# Mutating a minibinder against a type of secretion sorting domain

A tyrosine stands in a loop of the target, followed closely by two prolines. This loop belongs to a secretion system C-terminal sorting domain-containing protein from the Bacteroidota/Chlorobiota group, and an 80-residue minibinder was designed against it. All structures here were computed, so every effect on binding is a prediction, not a measurement.

Target sequence: MKSNINGVLTEYKLGQNYPNPFNPSTKINFSLPERLFISLKIFNSLGEEIETLLNEEFEKGSYEYEWNAANLPSGIYFYKLQTDSFTETKKMILLK

Starting binder: DENLDDLPLDFLEEVLEALEEQLDFEERVLSGDYDEDEDDDGFTYIPDTPEERRRMLRRYRRYRRLYRRLLRIYRRRRRQ

Computed backbone of the complex, before any changes:
């Protein structure tokens, strides 16, 4: 996971993964307006949780997480960023 | 590498939509038609070096070919 990019984002944001579609790696960016406990989780198209990428406290800032899905089949996946006061989910397309 | 003719039609629709968004974004970045105040929410993958720009251009061209191929497949299958 890459360090934050200070000074650019001061609000909650969950970015669209890039590249999308991807094979097998993509980058997920998010920003936090304050020090928070967060979770970043992956779900399949049936709504089943298949992986937890992050489940810990983060400082204020912008972050980039590289996810490798080499062991998963092509399909539609979702990533969800969740805190006590913010929840956002985005769709990503794995095309192997 | 993958047999694209066998993809479920609804999945193919999702792939095409994602490719359209990706290609539109990269076209704006590569052409210089990117408005930092409107388009940049701090997550934009703007190449900082000539090497990064060349990688983006190669991906763009690859995705454009894939998009055109998948669109042909999709249109053929929808006519059936």
């Amino acid at each position: 996971m890459k360090s934050n990019i200070n000074g650019v984002l001061t609000e909650y944001k969950l970015g669209q993964n890039y590249p999308n579609p991807f094979n097998p790696s993509t980058k997920i960016n998010f920003s936090l307006p304050e020090r928070l406990f967060i979770s970043l989780k992956i779900f399949n198209s049936l709504g089943e949780e298949i992986e937890t990428l992050l489940n810990e406290e983060f400082e204020k800032g912008s972050y980039e997480y590289e996810w490798n899905a080499a062991n998963l089949p092509s399909g539609i996946y979702f990533y969800k960023l969740q805190t006590d006061s913010f929840t956002e989910t985005k769709k990503m397309i794995l095309l192997k | 590498d993958e047999n694209l003719d066998d993809l479920p039609l609804d999945f193919l629709e999702e792939v095409l939509e994602a490719l359209e968004e990706q290609l539109d974004f990269e076209e704006r970045v590569l052409s210089g038609d990117y408005d930092e105040d409107e388009d940049d929410d701090g997550f934009t993958y703007i190449p900082d070096t000539p090497e990064e720009r060349r990688r983006m251009l190669r991906r763009y061209r690859r995705y454009r070919r894939l998009y055109r191929r998948l669109l042909r497949i999709y249109r053929r299958r929808r006519r059936q």

That tyrosine, target Y18, met binder F25, E26, Y45 and R59. The nearby target prolines, P19 and P21, met binder Q22 and L19 respectively, along with Y63. On either side, binder F11 covered a largely hydrophobic patch around target I76, and a binder loop carrying F43 reached target N29.

In each round, a script mutated the parent, the best design so far. Mutations were carried forward only if the variant improved on it. All mutated positions belong to the binder.

## Round 1: F11->Y and D41->V

With F11->Y and D41->V, the binder was predicted to hold the target about as firmly as before. Y11 kept most of phenylalanine's patch, including target I76, I93 and L95, and added a hydrogen bond to the backbone of target L94. V41 settled against target Q16, where aspartate had only grazed other residues. The patch apparently accepted either aromatic ring.

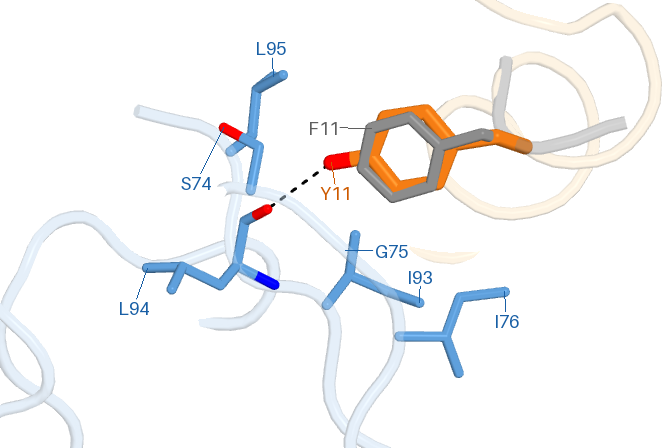
F11->Y beside target I76, I93, L94 and L95, with the old side chain gray, the new one orange and target residues blue. These views use one predicted model apiece and draw its polar contacts as dashes; the discussion ignores those that don't recur across predictions.

## Round 2: F11->H and Y45->M

F11->H with Y45->M probably brought a large loss in predicted affinity. H11, smaller and more polar than phenylalanine, made no lasting contact. M45 still touched target Y18 but lacked tyrosine's hydrogen bonds to target K27 and N29. The binder shifted, plausibly because it had been loosened at both ends of the site.

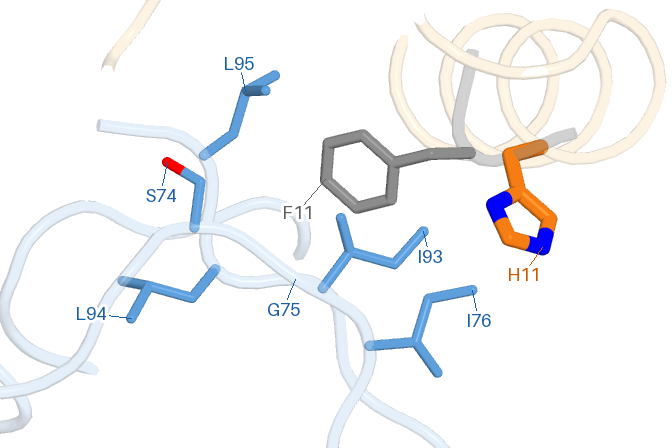
F11->H with target G75, I76, I93 and L95.

## Round 3: F11->Y, L19->R, E26->L and R59->V

This variant's modeled engagement with the target faded. The binder adopted a different pose, in which Y11 only brushed target L46 and R19 hydrogen-bonded to target S45. L26 and V59, whose predecessors had hydrogen-bonded to target Y18, now lay along target S74 to I76. Since Y11 had been tolerated in round 1, the other mutations were likelier causes.

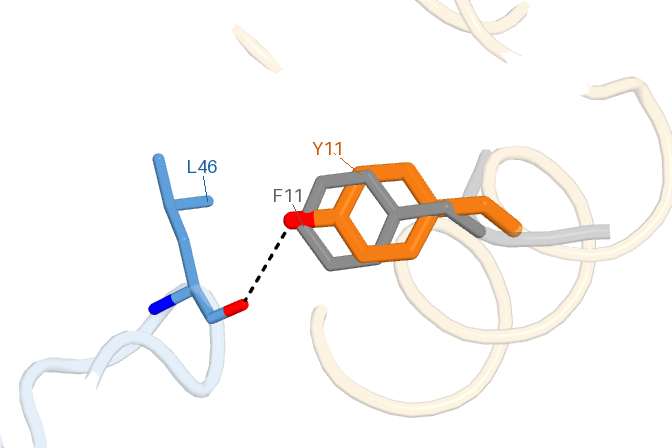
F11->Y near target L46, with the old binder laid onto the new pose.

## Round 4: E26->D, G42->Y, F43->E and R59->I

The predicted change in binding for these mutations was essentially none. D26 preserved the hydrogen bond to target Y18, while I59 gave up arginine's contacts. E43 exchanged phenylalanine's broad packing for a salt bridge with target K13. Y42 lay against target Q16 and Y18, where glycine had offered nothing, and binder D41 gained bonds to target Q16 and K90. Gains and losses may have canceled.

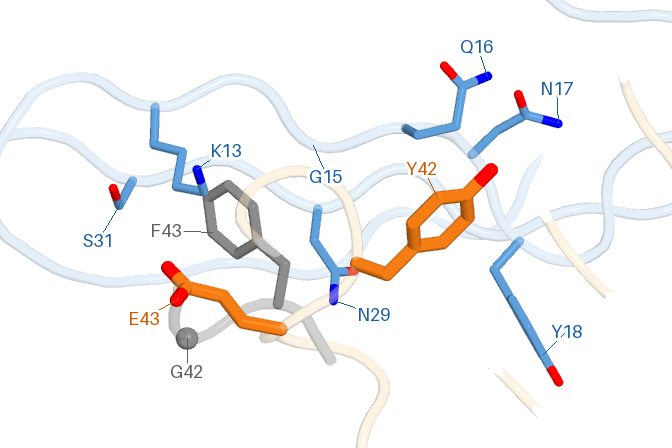
F43->E and G42->Y with target K13, Q16, Y18 and N29.

## Round 5: R59->H and Y63->I

With R59->H and Y63->I, the modeled binder held the target far less firmly. H59 scarcely reached target Y18 and P19. I63 lost both tyrosine's packing against target P19 and its hydrogen bond to the backbone of target P21. Because round 4 had tolerated losing R59, suspicion fell mainly on position 63.

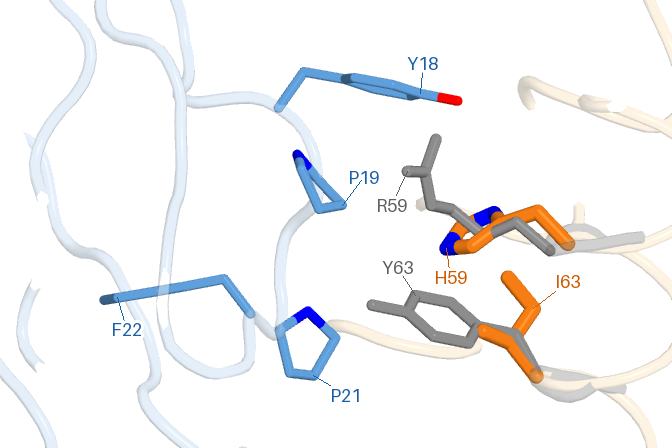
R59->H and Y63->I with target Y18, P19 and P21.

## Round 6: F25->R and G42->T

F25->R with G42->T probably made no real difference to predicted affinity. R25 dropped phenylalanine's contact with target Y18, and T42 only skimmed target L9 and K13. F25 therefore seemed dispensable, perhaps because other binder residues still surrounded that tyrosine.

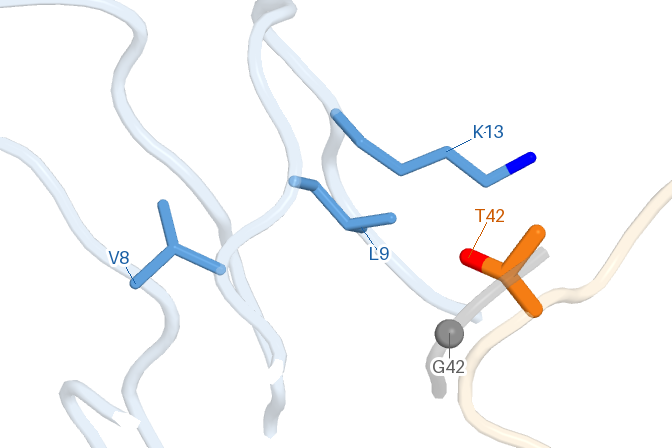
G42->T near target V8, L9 and K13.

## Round 7: L19->F and Q22->W

The variant's predicted engagement with the target fell sharply. F19 kept leucine's contact with target P21 and extended to L95. W22 touched target Y18 but lost glutamine's contact with target P19 and its hydrogen bond to the N20 backbone. Large rings probably fitted this stretch poorly, and tryptophan could not stand in for the amide.

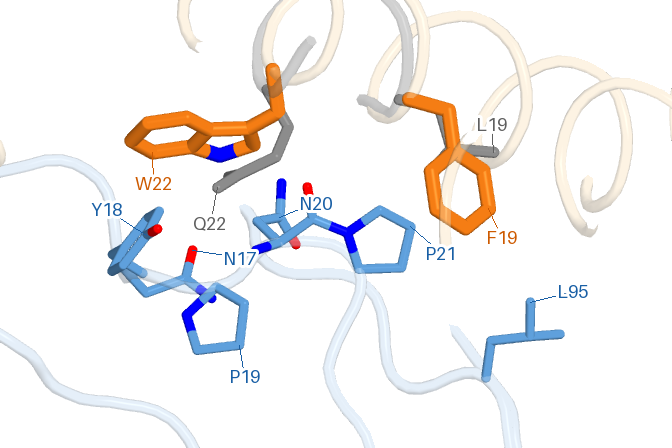
Q22->W and L19->F with target Y18, P19, N20, P21 and L95.

## Round 8: L19->R and G42->N

The computed change in binding for L19->R and G42->N was a decrease. R19 stayed against target P21 and hydrogen-bonded to its backbone, while N42 gained a backbone bond with target Q16. Elsewhere, binder F11, F25 and F43 each lost some packing. A long, charged residue may have disturbed the fit that leucine allowed, though the new contacts alone did not explain the loss.

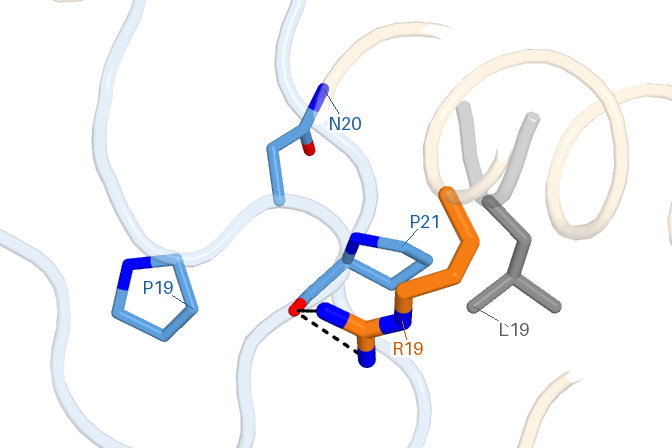
L19->R with target P19, N20 and P21.

## Round 9: Q22->N and R28->K

With Q22->N and R28->K, the binder was predicted to hold the target more firmly, and this variant became the parent. N22 kept the hydrogen bond to the backbone of target N20 and now nestled against that residue instead of target Y18 and P19. Binder Y63 gained packing against target P21. Position 28 made no steady contact before or after, so a closer fit by the shorter amide was the likelier explanation, though it was not tested alone.

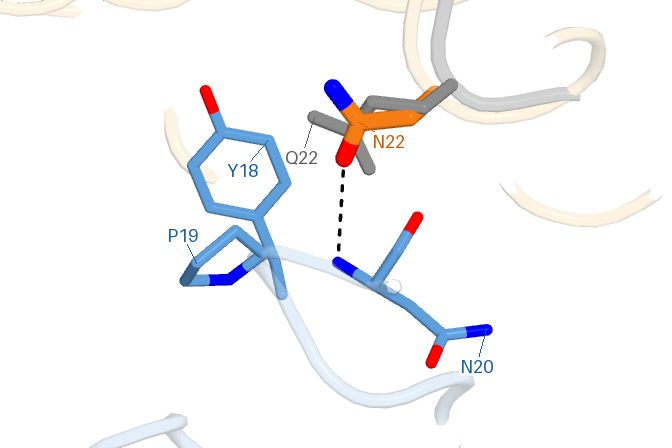
Q22->N with target Y18, P19 and N20.

## Round 10: E26->L and Y45->F

E26->L with Y45->F probably meant a loss in predicted affinity against the new parent. Both residues still touched target Y18, and F45 also reached target E64. However, leucine could not hydrogen-bond to target Y18, and phenylalanine lacked the hydroxyl that had bonded to the target K27 backbone. Packing apparently did not make up for these polar contacts.

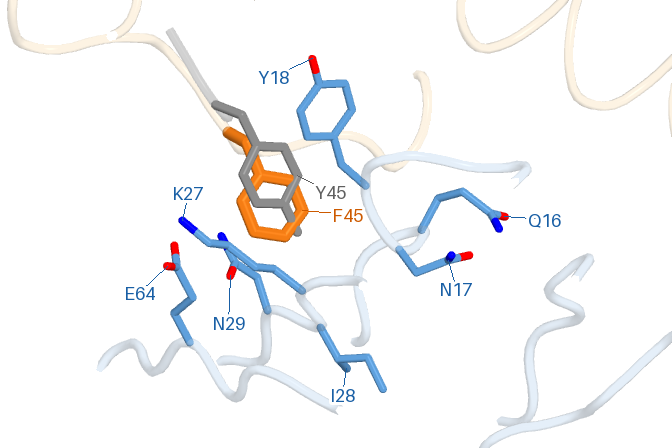
Y45->F with target Y18, K27, N29 and E64.

## Round 11: L4->Y, V15->T, F43->E and T44->P

This variant's modeled engagement remained about steady. Y4 reached target L95 and the K96 backbone, which leucine had not. T15 and P44 turned glancing contacts into packing against target I93 and N29, respectively. E43 lost all of phenylalanine's contacts, so that ring again looked replaceable, at least alongside other gains.

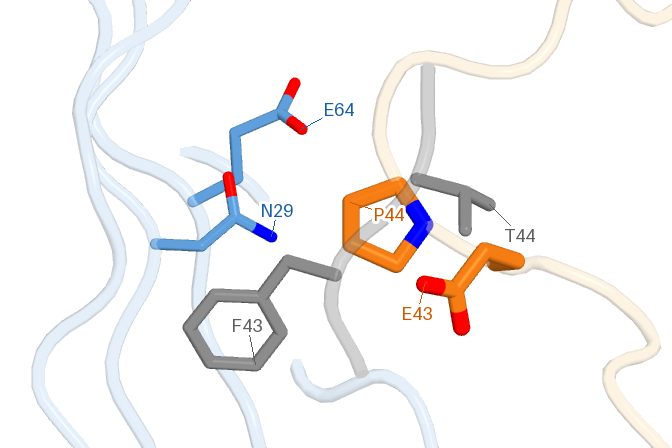
F43->E and T44->P near target N29 and E64, with the old binder laid onto the new pose.

## Round 12: Y45->F and Y63->V

The predicted change in binding for Y45->F and Y63->V was a large decrease. F45 behaved as in round 10, keeping its packing but losing its hydrogen bond. V63 no longer reached target P19 or P21. Aromatic rings stack well against proline, and together with round 5, this suggested that a short, branched side chain could not replace Y63.

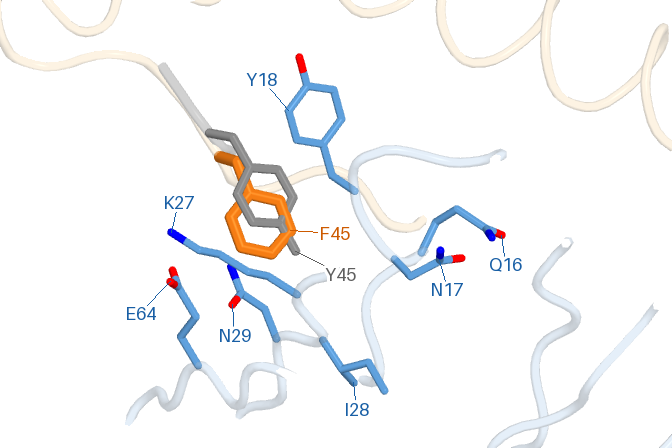
Y45->F among target Q16, Y18, K27, N29 and E64.

## Round 13: E2->M, D41->T, F43->M and L66->Y

With these mutations, the binder was expected to hold the target less firmly. M2 only grazed the target, while Y66 made fuller contact with target L95 than leucine had. T41 left target K13 for a hydrogen bond with target S62, and M43 kept just a faint touch on target N29. The binder loop may have lost its footing without enough compensation.

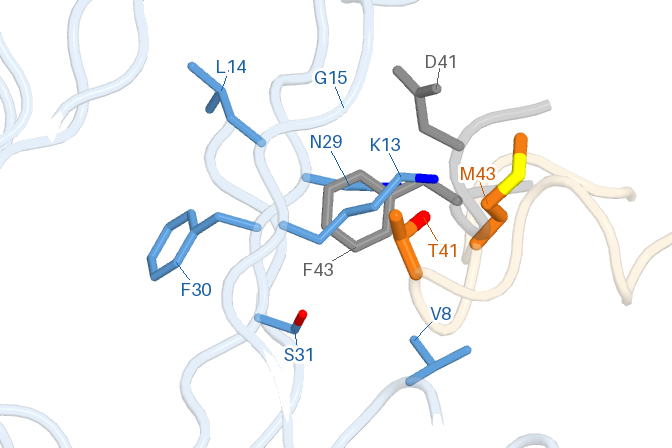
F43->M and D41->T with target K13, G15, N29 and F30.

## Round 14: D41->Q and T44->H

D41->Q with T44->H probably left predicted affinity about where it was. Q41 rested against target Q16, whereas aspartate had met target K13. H44, like threonine, hardly reached target N29. Both positions seemed permissive in this parent.

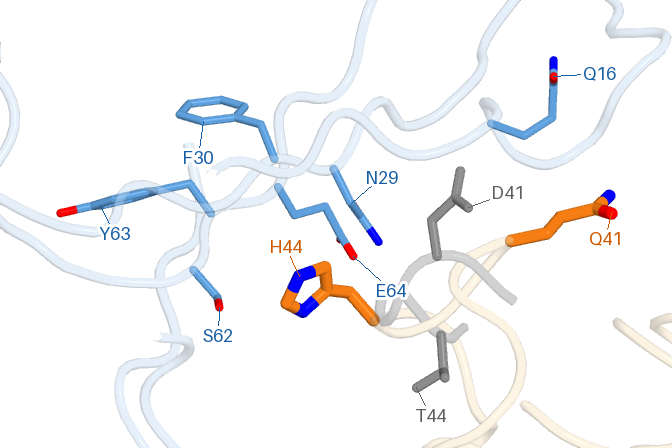
D41->Q and T44->H near target Q16, N29 and E64, with the old binder laid onto the new pose.

## Round 15: E14->A, G42->Y, F43->E and T44->G

This variant's predicted engagement intensified, and it became the parent. A14 kept contact with target I76 but gave up the salt bridge to target K91. Y42 again lay across target Q16 and Y18. E43 traded phenylalanine's packing for a hydrogen bond from its backbone to target N29, which G44 only brushed. Binder D40 gained contact with target K13, and D41 bonded backbone to backbone with target Q16.

Glycine's flexibility may have helped the loop settle. Y42 and E43 had also appeared together in round 4 without a net gain, so the credit belonged to the combination.

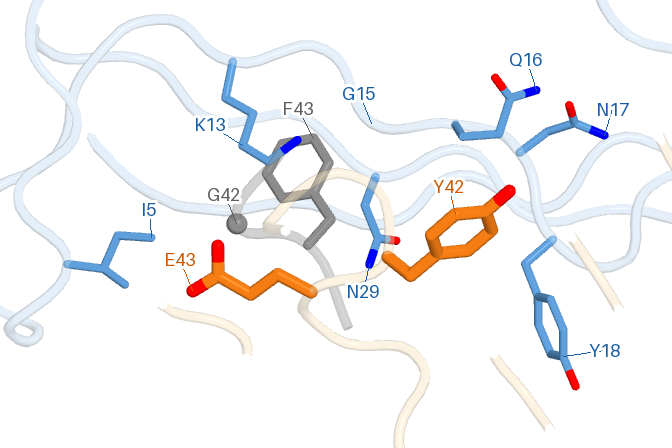
F43->E and G42->Y with target K13, G15, Q16, Y18 and N29.

## Round 16: V15->E, L19->I, E36->K and G44->F

The computed change in binding for these mutations was a large decrease. E15 placed a charge against hydrophobic target L95, which valine had only skimmed, and binder F11 lost contact with target S74 and L95. I19 still met target P21, and position 36 stayed clear of the target. F44 filled the surface around target K13, G15, N29 and F30, once covered by F43. Crowding the hydrophobic patch with a charge was a plausible cause, but no mutation was isolated.

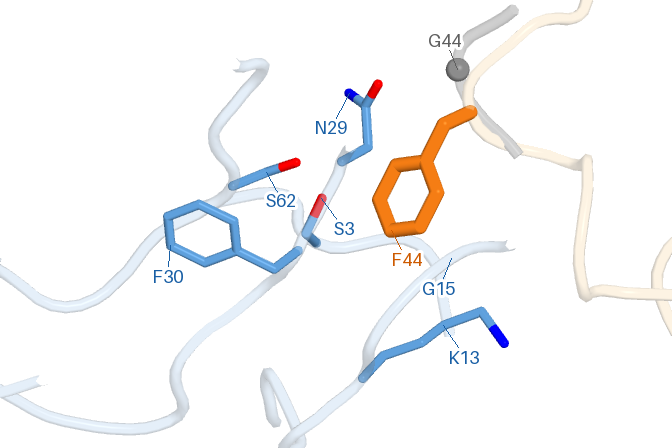
G44->F with target K13, G15, N29 and F30.

## The resulting design

The best design was that of round 15, carrying E14->A, Q22->N, R28->K, G42->Y, F43->E and T44->G. It was predicted to bind better than the starting design, with a confidently modeled interface.

Final binder: DENLDDLPLDFLEAVLEALEENLDFEEKVLSGDYDEDEDDDYEGYIPDTPEERRRMLRRYRRYRRLYRRLLRIYRRRRRQ

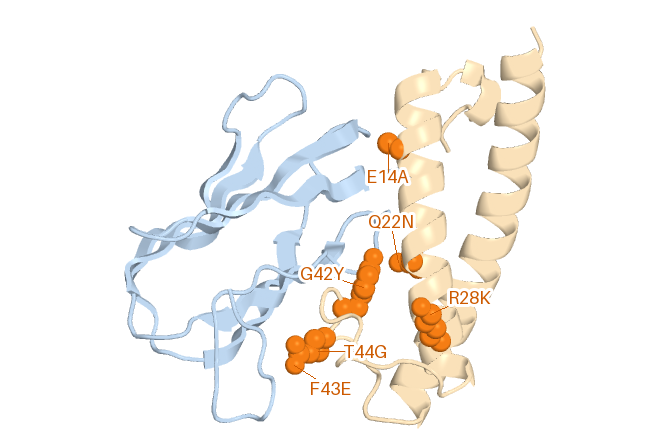
The final complex, with the target pale blue, the binder pale orange and side chains that differ from the start shown as orange spheres.

## What this target wants from a binder

The predictions favored a close fit around the target loop from Y18 to P21. That meant a short amide at binder position 22 for the target N20 backbone, leucine at 19 and tyrosine at 63 against target P21, and an acid at 26 to hydrogen-bond with target Y18.

On the flanks, they favored phenylalanine or tyrosine at binder position 11 over target I76, I93 and L95, and tyrosine at 45 to bond with target K27 and N29. The best binder loop combined Y42 against target Q16 and Y18, aspartates at 40 and 41 near target lysines, and glycine at 44. Binder F25, F43 and R59 appeared replaceable in some combinations.

The poorer variants argued against short aliphatic residues at binder position 63, any of the tested replacements for L19, tryptophan at 22, histidine at 11, an acid at 15, and removing the hydrogen-bonding groups at 26 and 45. Because every round combined mutations, each of these preferences remained an inference.